The target is a DUF3969 domain-containing protein from Psychrobacter.

Target sequence: MNSNDMIVSTFLIGIIRLLRLGEISIDQAHFLIFCPGALSRIEENNDLKGLAPIITQALELEDILSILGIEKYQQELTQLEQILVKRLTFDGHEFL

Starting nanobody, numbered sequentially along the chain: QVQLQESGGGLVAAGGSLRLSCAASGNILSNHVMGWYRQAPGKERELVASILLRGFTYYADSVKGRFTISRDNAKNTVYLAMASLKPEDTAVYYCAAALMGRGLRRLRERQRPDYWGQGTQVTVSS

Structure prediction before any mutation:
Amino acid sequence: MNSNDMIVSTFLIGIIRLLRLGEISIDQAHFLIFCPGALSRIEENNDLKGLAPIITQALELEDILSILGIEKYQQELTQLEQILVKRLTFDGHEFL
Amino acid sequence: QVQLQESGGGLVAAGGSLRLSCAASGNILSNHVMGWYRQAPGKERELVASILLRGFTYYADSVKGRFTISRDNAKNTVYLAMASLKPEDTAVYYCAAALMGRGLRRLRERQRPDYWGQGTQVTVSS
């Protein structure tokens, strides 16, 4: 995993944490990164395209909230955070 | 060129079953929320079912428990399995696709989907 991937992964954890805490809205996260345009840019970037599945999953968060309610939405946010943390922990395992 | 093509409609007796298919072209299934609308004579189109990329589904109350939406990404096809059909299910059924990232919201709020099919007639006889 390269440094650009690590930086964006850390940013995504921050966004997801703010969503979980209710400190930003899903509309704000959509504007920032969880939108089709951002997914396209990530898919086209060789450094970042490994994040595409994570962004794709996040793109459905608003619809999940509307179908399944706040409890499932929060579970999905927790799952995404865990995926990102595990991704960073495996590649950037520094307490070697 | 046609981007979504419905098939499987027809005449069926009340209590019967049908399965509609929606063949999609290109990358539509890889990045769109898929849905089925229906339009009965003299009525506006209504969203009856939708399926997200990860397989979560939405159903209108009028069809819940009787209809099942599914997707087969390998075949680029979305299905609507309809069971326990009633005369009031008689309508033209349309497949629709909306780009993910609010795709279901767009379909439910009747914002224009990115693609519509041509429709397939379902007629349920008494």

All structures and effects on binding are computed estimates, untested by experiment.

The first step swaps Leu104Phe in the binder's CDR3, and the variant scores above the starting design. Leucine lies against target Asp63 and Ile67, with a backbone hydrogen bond to Asp63. Phenylalanine keeps these contacts and also reaches target Ser66, so its broad ring probably covers this helix more fully. The variant becomes the reference, the design on which further swaps are made and against which they are judged.

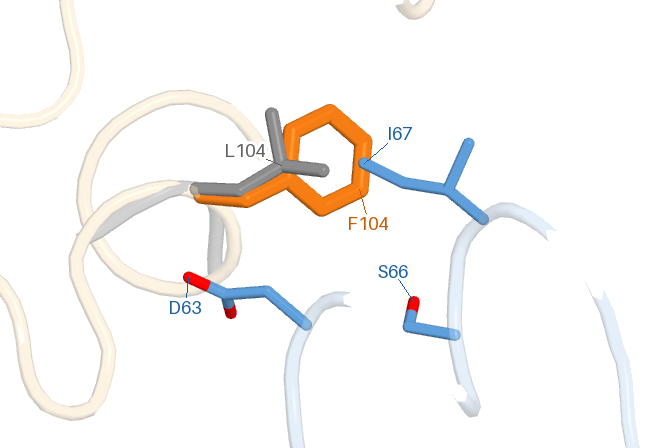
Leu104Phe beside target Asp63, Ser66 and Ile67, with the old side chain gray, the new one orange and target residues blue. Here and below, any dashes link polar atoms that lie close in one sampled model; the text counts only contacts that most of the models share.

Leu52Tyr, Phe56Leu and Arg102Ile together rank far lower. In the reference, binder Leu52 rests against target Glu60, Asp63 and Ile67, Phe56 covers target Ile64, Leu68 and Lys72, and Arg102 forms salt bridges with target Asp27 and Glu62. The variant has no reliable pose, so crowding at 52, reduced coverage at 56 and lost charge at 102 are only possible explanations.

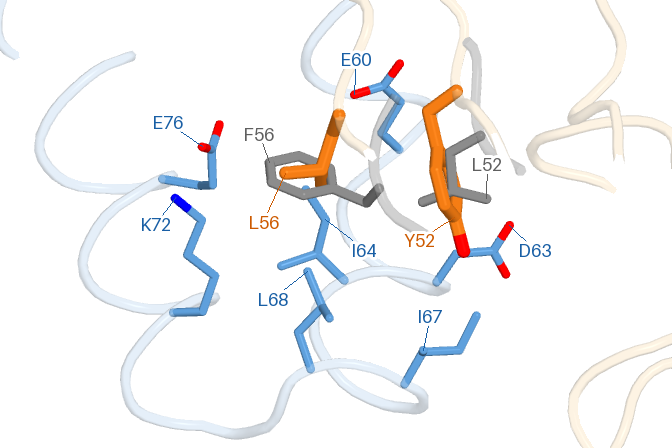
Leu52Tyr and Phe56Leu with target Glu60, Asp63, Ile64, Ile67, Leu68 and Lys72.

The next step, Arg54Asp with Phe104Tyr and Arg108Ser, scores far below the reference. Binder Arg54, in CDR2, touches target Gln57, bonds through its backbone to Glu60 and pairs with Glu76, where an aspartate would plausibly be repelled. Tyrosine adds a hydroxyl to the ring at 104, and Arg108 only grazes target Ser66. The variant's placement is too uncertain to reveal new contacts.

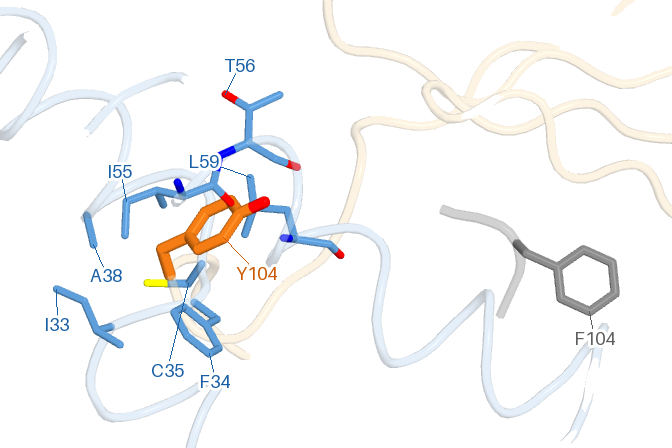
Phe104Tyr, with the variant laid onto the earlier design's pose, shown with target Phe34, Cys35, Thr56 and Leu59.

With Leu53Phe, Arg102Asp and Phe104Thr, the design ranks far lower. Binder Phe53 preserves leucine's contacts with target Glu60, but Asp102 gives up the salt bridges and merely brushes target Pro36, while Thr104 finds no lasting partner. The pose shifts, and binder Gly103 loses its backbone bond to target Asp63. Reversing a charge beside acidic residues and removing the ring could both contribute.

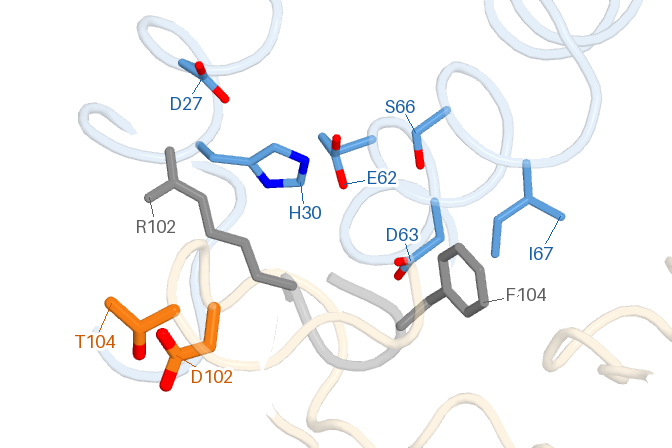
Arg102Asp and Phe104Thr with target Asp27, His30, Glu62, Asp63 and Ile67.

Pairing Met100Arg with Phe104Leu puts the variant far below the reference. Methionine in CDR3 lies across target Thr56, Leu59 and Glu60, whereas arginine retains only Leu59 and forms no salt bridge. A flexible, uncharged side chain seems better suited here, although the return to leucine at 104 also undoes the earlier gain.

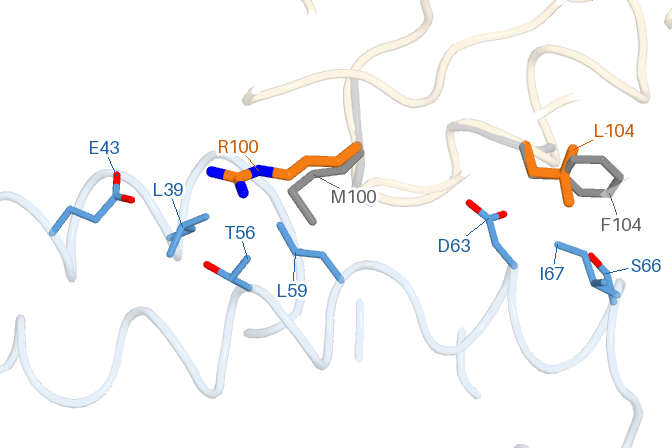
Met100Arg and Phe104Leu with target Thr56, Leu59, Asp63, Ser66 and Ile67.

Val33Phe and Phe56Met also score far below the reference. Binder Val33, in CDR1, sits just within reach of target Glu60 and Asp63, where a ring may not fit. Methionine at 56 would offer target Ile64 and Leu68 a narrower surface than phenylalanine does. Neither idea can be checked, because no dependable pose emerges.

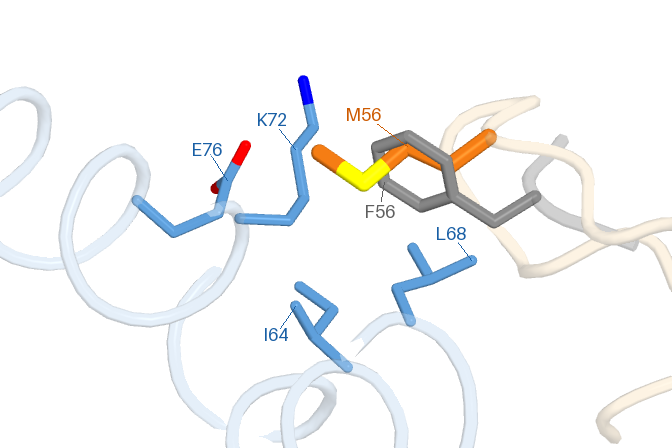
Phe56Met with target Ile64, Leu68, Lys72 and Glu76.

Leu53Val combined with Pro113Ala ranks higher. Binder Val53 touches target Glu60 and makes the same backbone hydrogen bond as leucine, while position 113 in CDR3 has no persistent target contact before or after. The contacts do not explain the gain, and neither swap can be credited alone. Both pass into the new reference.

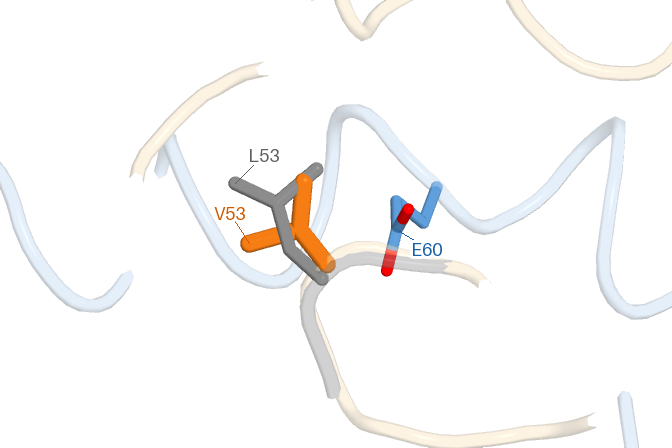
Leu53Val beside target Glu60.

On its own, Arg54Lys scores about level with the reference. Lysine maintains the backbone bond to target Glu60 and the salt bridge to Glu76. It trades contact with target Gln57 for a closer fit against Glu76, which binder Phe56 now touches too. Either positive side chain appears to serve, and the reference keeps arginine.

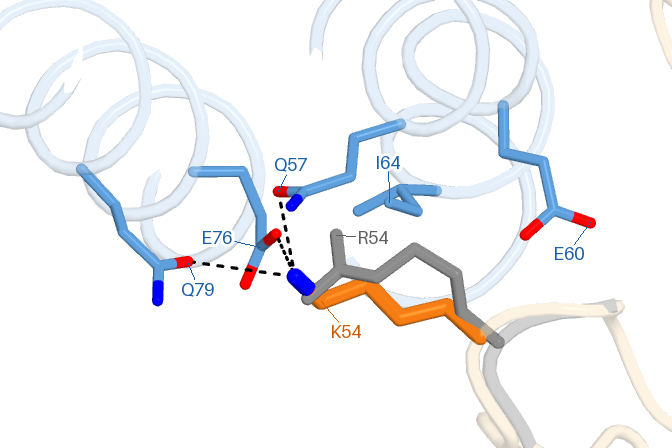
Arg54Lys with target Gln57, Glu60 and Glu76.

Arg54Gly, Gly101Ala and Arg105His send the design far lower in the ranking. Binder Gly54 and His105 keep their backbone bonds to target Glu60 and Asp63, respectively, but the salt bridges from these positions to Glu76 and Glu62 disappear. Ala101 settles against target Leu59, while binder Leu99 and Arg102 lose touch with target Pro36 and His30. Removing positive charge from an acidic interface is a likely cost.

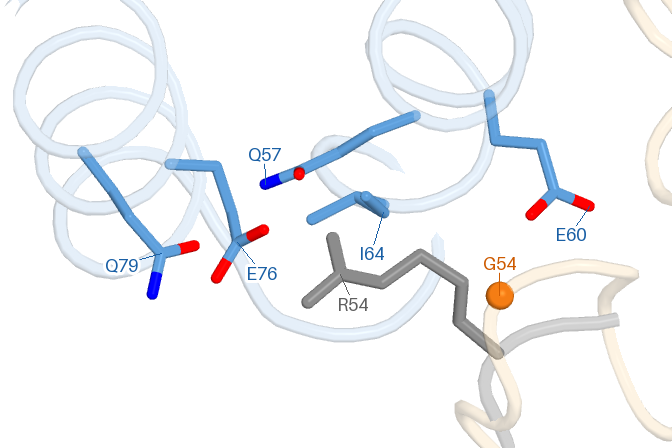
Arg54Gly with target Gln57, Glu60 and Glu76.

A step combining Arg54Tyr, Phe56Met and Arg105Trp scores far below the reference. Aromatic rings replace the arginines that pair with target Glu76 and Glu62, and the ring over target Ile64 and Leu68 is removed. Lost charge pairing may again matter, but the modeled placement is not trustworthy enough to show it.

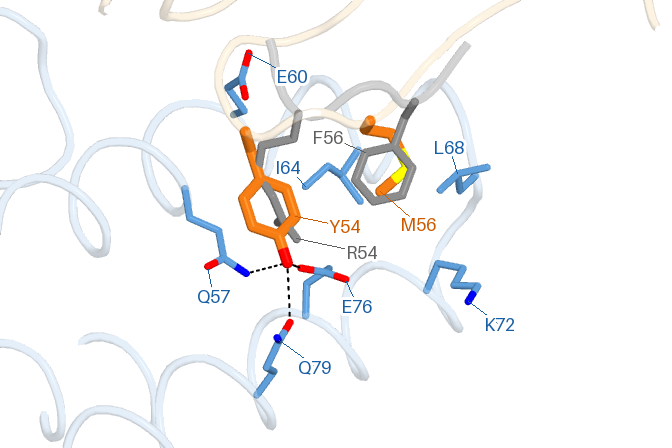
Arg54Tyr and Phe56Met with target Glu60, Ile64, Leu68, Lys72 and Glu76.

The single swap Val33Pro ranks far lower. Like valine, proline only skims target Glu60 and Asp63, and the losses appear elsewhere. Binder Leu52 leaves target Ile67, Leu99 leaves Pro36, and Arg102 loses its salt bridge to Asp27. Proline restricts the backbone and lacks an amide hydrogen, so it may disturb the support for neighboring loops.

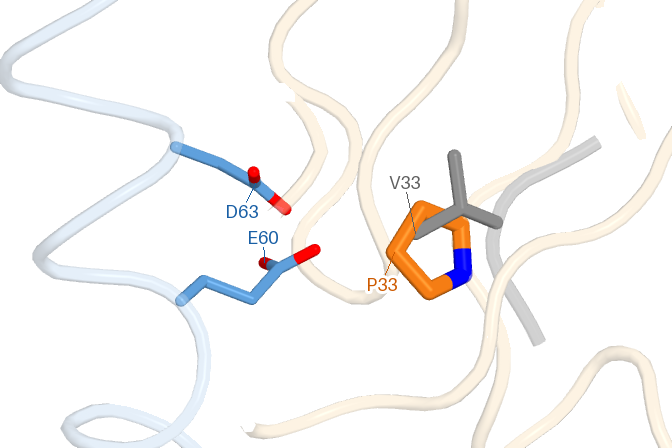
Val33Pro near target Glu60 and Asp63.

Val53Tyr, Tyr58Lys and Gly101Phe together fall far below the reference. Binder Tyr53 keeps only the backbone bond to target Glu60, and Lys58 puts a charged chain in place of a ring against the nonpolar target Ile67. Where glycine just brushed target Leu59, Phe101 reaches His30, Cys35 and Pro36, as binder Leu99 and Arg102 lose their contacts with Pro36 and His30. The cost of any one swap cannot be separated from the others.

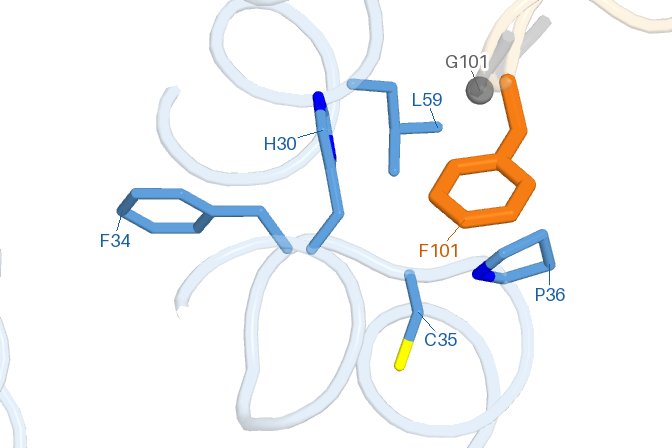
Gly101Phe with target His30, Cys35, Pro36 and Leu59.

Met100Arg and Phe104Leu return, now on the reference carrying Val53 and Ala113, and again rank far lower. Binder Arg100 holds target Leu59 but loses Thr56 and Glu60. This time phenylalanine and leucine at 104 have the same partners, target Asp63 and Ile67, so contact with Ser66 is probably not the whole reason for the ring's earlier advantage.

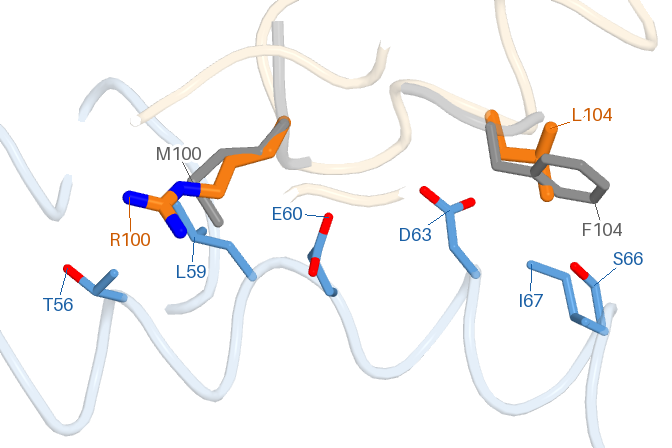
Met100Arg and Phe104Leu with target Thr56, Leu59, Glu60, Asp63 and Ile67.

Leu52Asn, Leu99Phe and Phe104Leu yield a variant that scores far below the reference. Asparagine makes binder position 52 polar beside target Ile67, phenylalanine enlarges the residue that meets target Pro36, and 104 loses its ring. Poorer nonpolar packing is a reasonable guess, though the complex cannot be modeled with confidence.

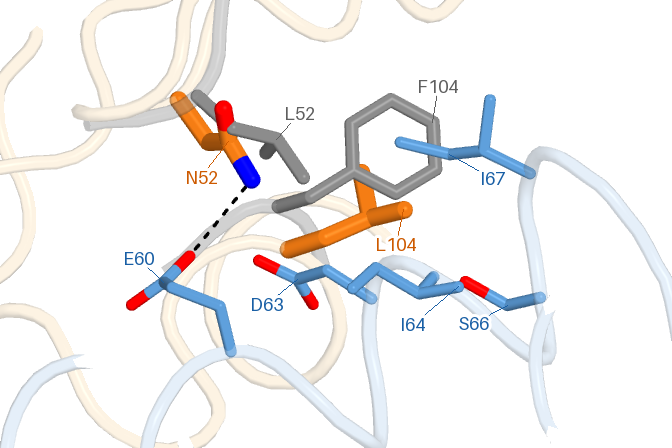
Leu52Asn and Phe104Leu with target Glu60, Asp63, Ile64 and Ile67.

With Gly103Gln and Arg105Ile, the ranking is far lower. Binder Gln103 leans against target Glu62 but loses glycine's backbone bond to Asp63, and Ile105 keeps none of arginine's contacts. Even the unchanged binder Arg102 loses its salt bridges to target Asp27 and Glu62. This stretch of CDR3 seems to work as a unit, with glycine perhaps permitting the shape that positions both arginines.

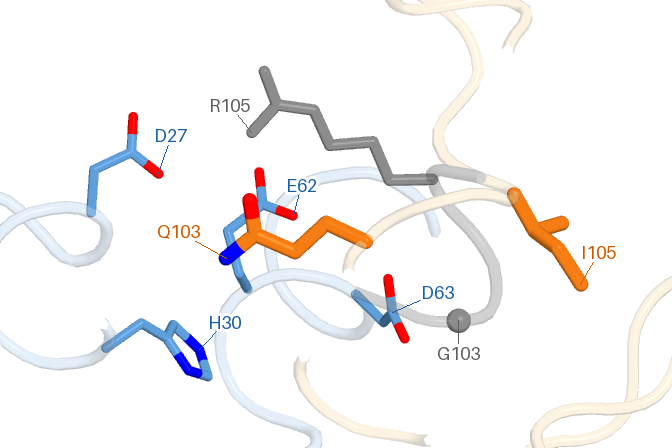
Gly103Gln and Arg105Ile with target Asp27, His30, Glu62 and Asp63.

Val33Met with Tyr58Gly scores below the reference. Binder Met33 remains marginal to the interface, brushing target Asp63 and Ile67, and Gly58 retains only a trace of tyrosine's contact with Ile67. Binder Arg105 also loses its backbone bond to target Asp63. Uncovering the isoleucine may account for part of the decline.

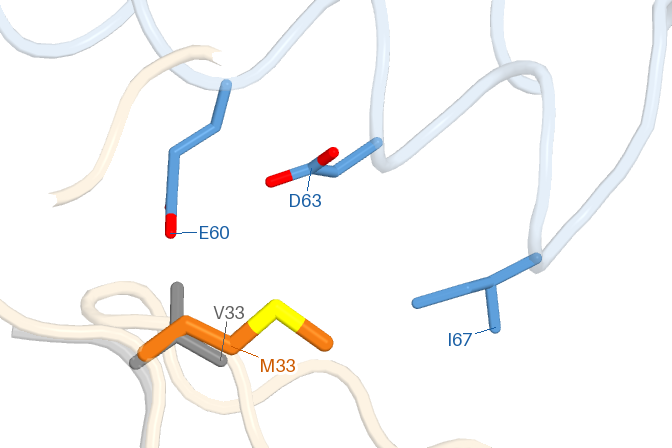
Val33Met near target Glu60, Asp63 and Ile67.

The combination of Val33Thr, Arg54Lys and Gly101Tyr ranks higher. Binder Thr33, similar in shape to valine, stays in light contact with target Glu60 and Asp63, and Lys54 preserves the salt bridge to Glu76. Tyr101 spreads over target His30, Cys35 and Pro36, while binder Leu99 releases Pro36 and Val53 keeps only its backbone bond to Glu60.

Since Lys54 alone made little difference, the added ring is a plausible source of the gain. It is never tested alone, however, and Phe101 reached the same residues in a variant that ranked far lower. All three swaps enter the reference.

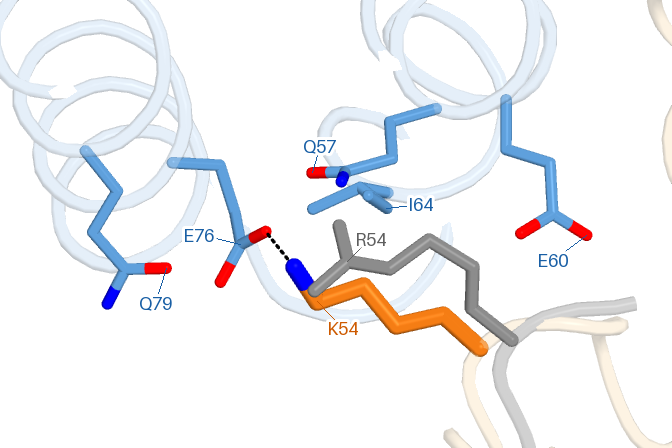
Arg54Lys with target Gln57, Glu60 and Glu76.

Thr57Tyr, Phe104Leu and Arg105Leu score far below this reference. Binder position 57 only grazes target Ile67 with either side chain, and Leu104 keeps the ring's partners. Leu105 retains the backbone bond to target Asp63 but cannot form the salt bridges that Arg105 now makes with both Asp27 and Glu62. That loss probably adds to the cost of the smaller side chain at 104.

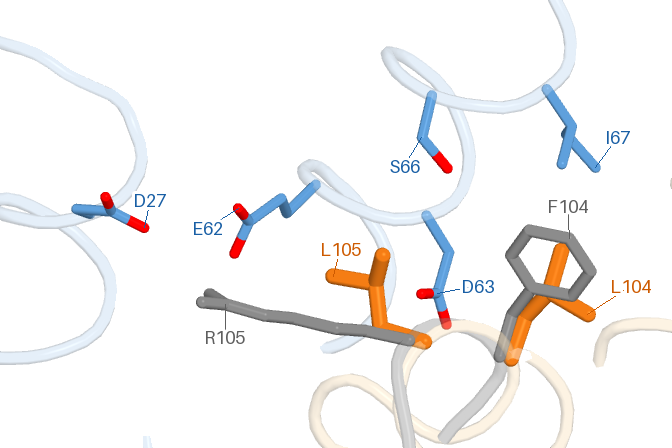
Phe104Leu and Arg105Leu with target Asp27, Glu62, Asp63 and Ile67.

The best design overall carries Val33Thr, Leu53Val, Arg54Lys, Gly101Tyr, Leu104Phe and Pro113Ala. It ranks far higher than the starting nanobody, and its interface is predicted with confidence.

Final sequence: QVQLQESGGGLVAAGGSLRLSCAASGNILSNHTMGWYRQAPGKERELVASILVKGFTYYADSVKGRFTISRDNAKNTVYLAMASLKPEDTAVYYCAAALMYRGFRRLRERQRADYWGQGTQVTVSS

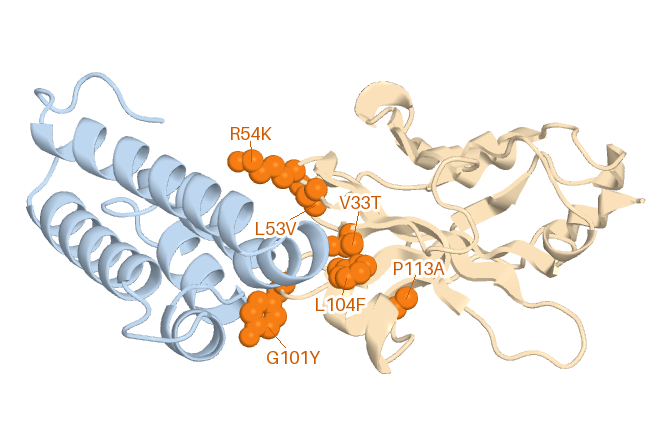
The final complex, with the target pale blue, the binder pale orange and side chains that differ from the start as orange spheres.

Against this target, the predictions favor positive side chains facing the acidic residues: arginine at binder positions 102 and 105 for target Asp27 and Glu62, and lysine or arginine at 54 for target Glu76. They also favor preserving the backbone hydrogen bonds from binder 53 and 54 to target Glu60, and from binder 103 through 105 to target Asp63, with glycine kept at 103.

Around these polar contacts, the preferred side chains are nonpolar or aromatic. Binder Leu52, Tyr58 and Phe104 gather around target Ile67, Phe56 covers Ile64 and Leu68, and Met100 lies along Thr56, Leu59 and Glu60. Tyr101 extends the interface to target His30, Cys35 and Pro36, and a small branched residue appears to suit binder position 33.

The predictions argue against proline at 33 and against returning to leucine at 104. More tentatively, because these swaps come in groups, they discourage removing or reversing the positive charges, putting arginine at 100, and giving up the rings at 56 and 58.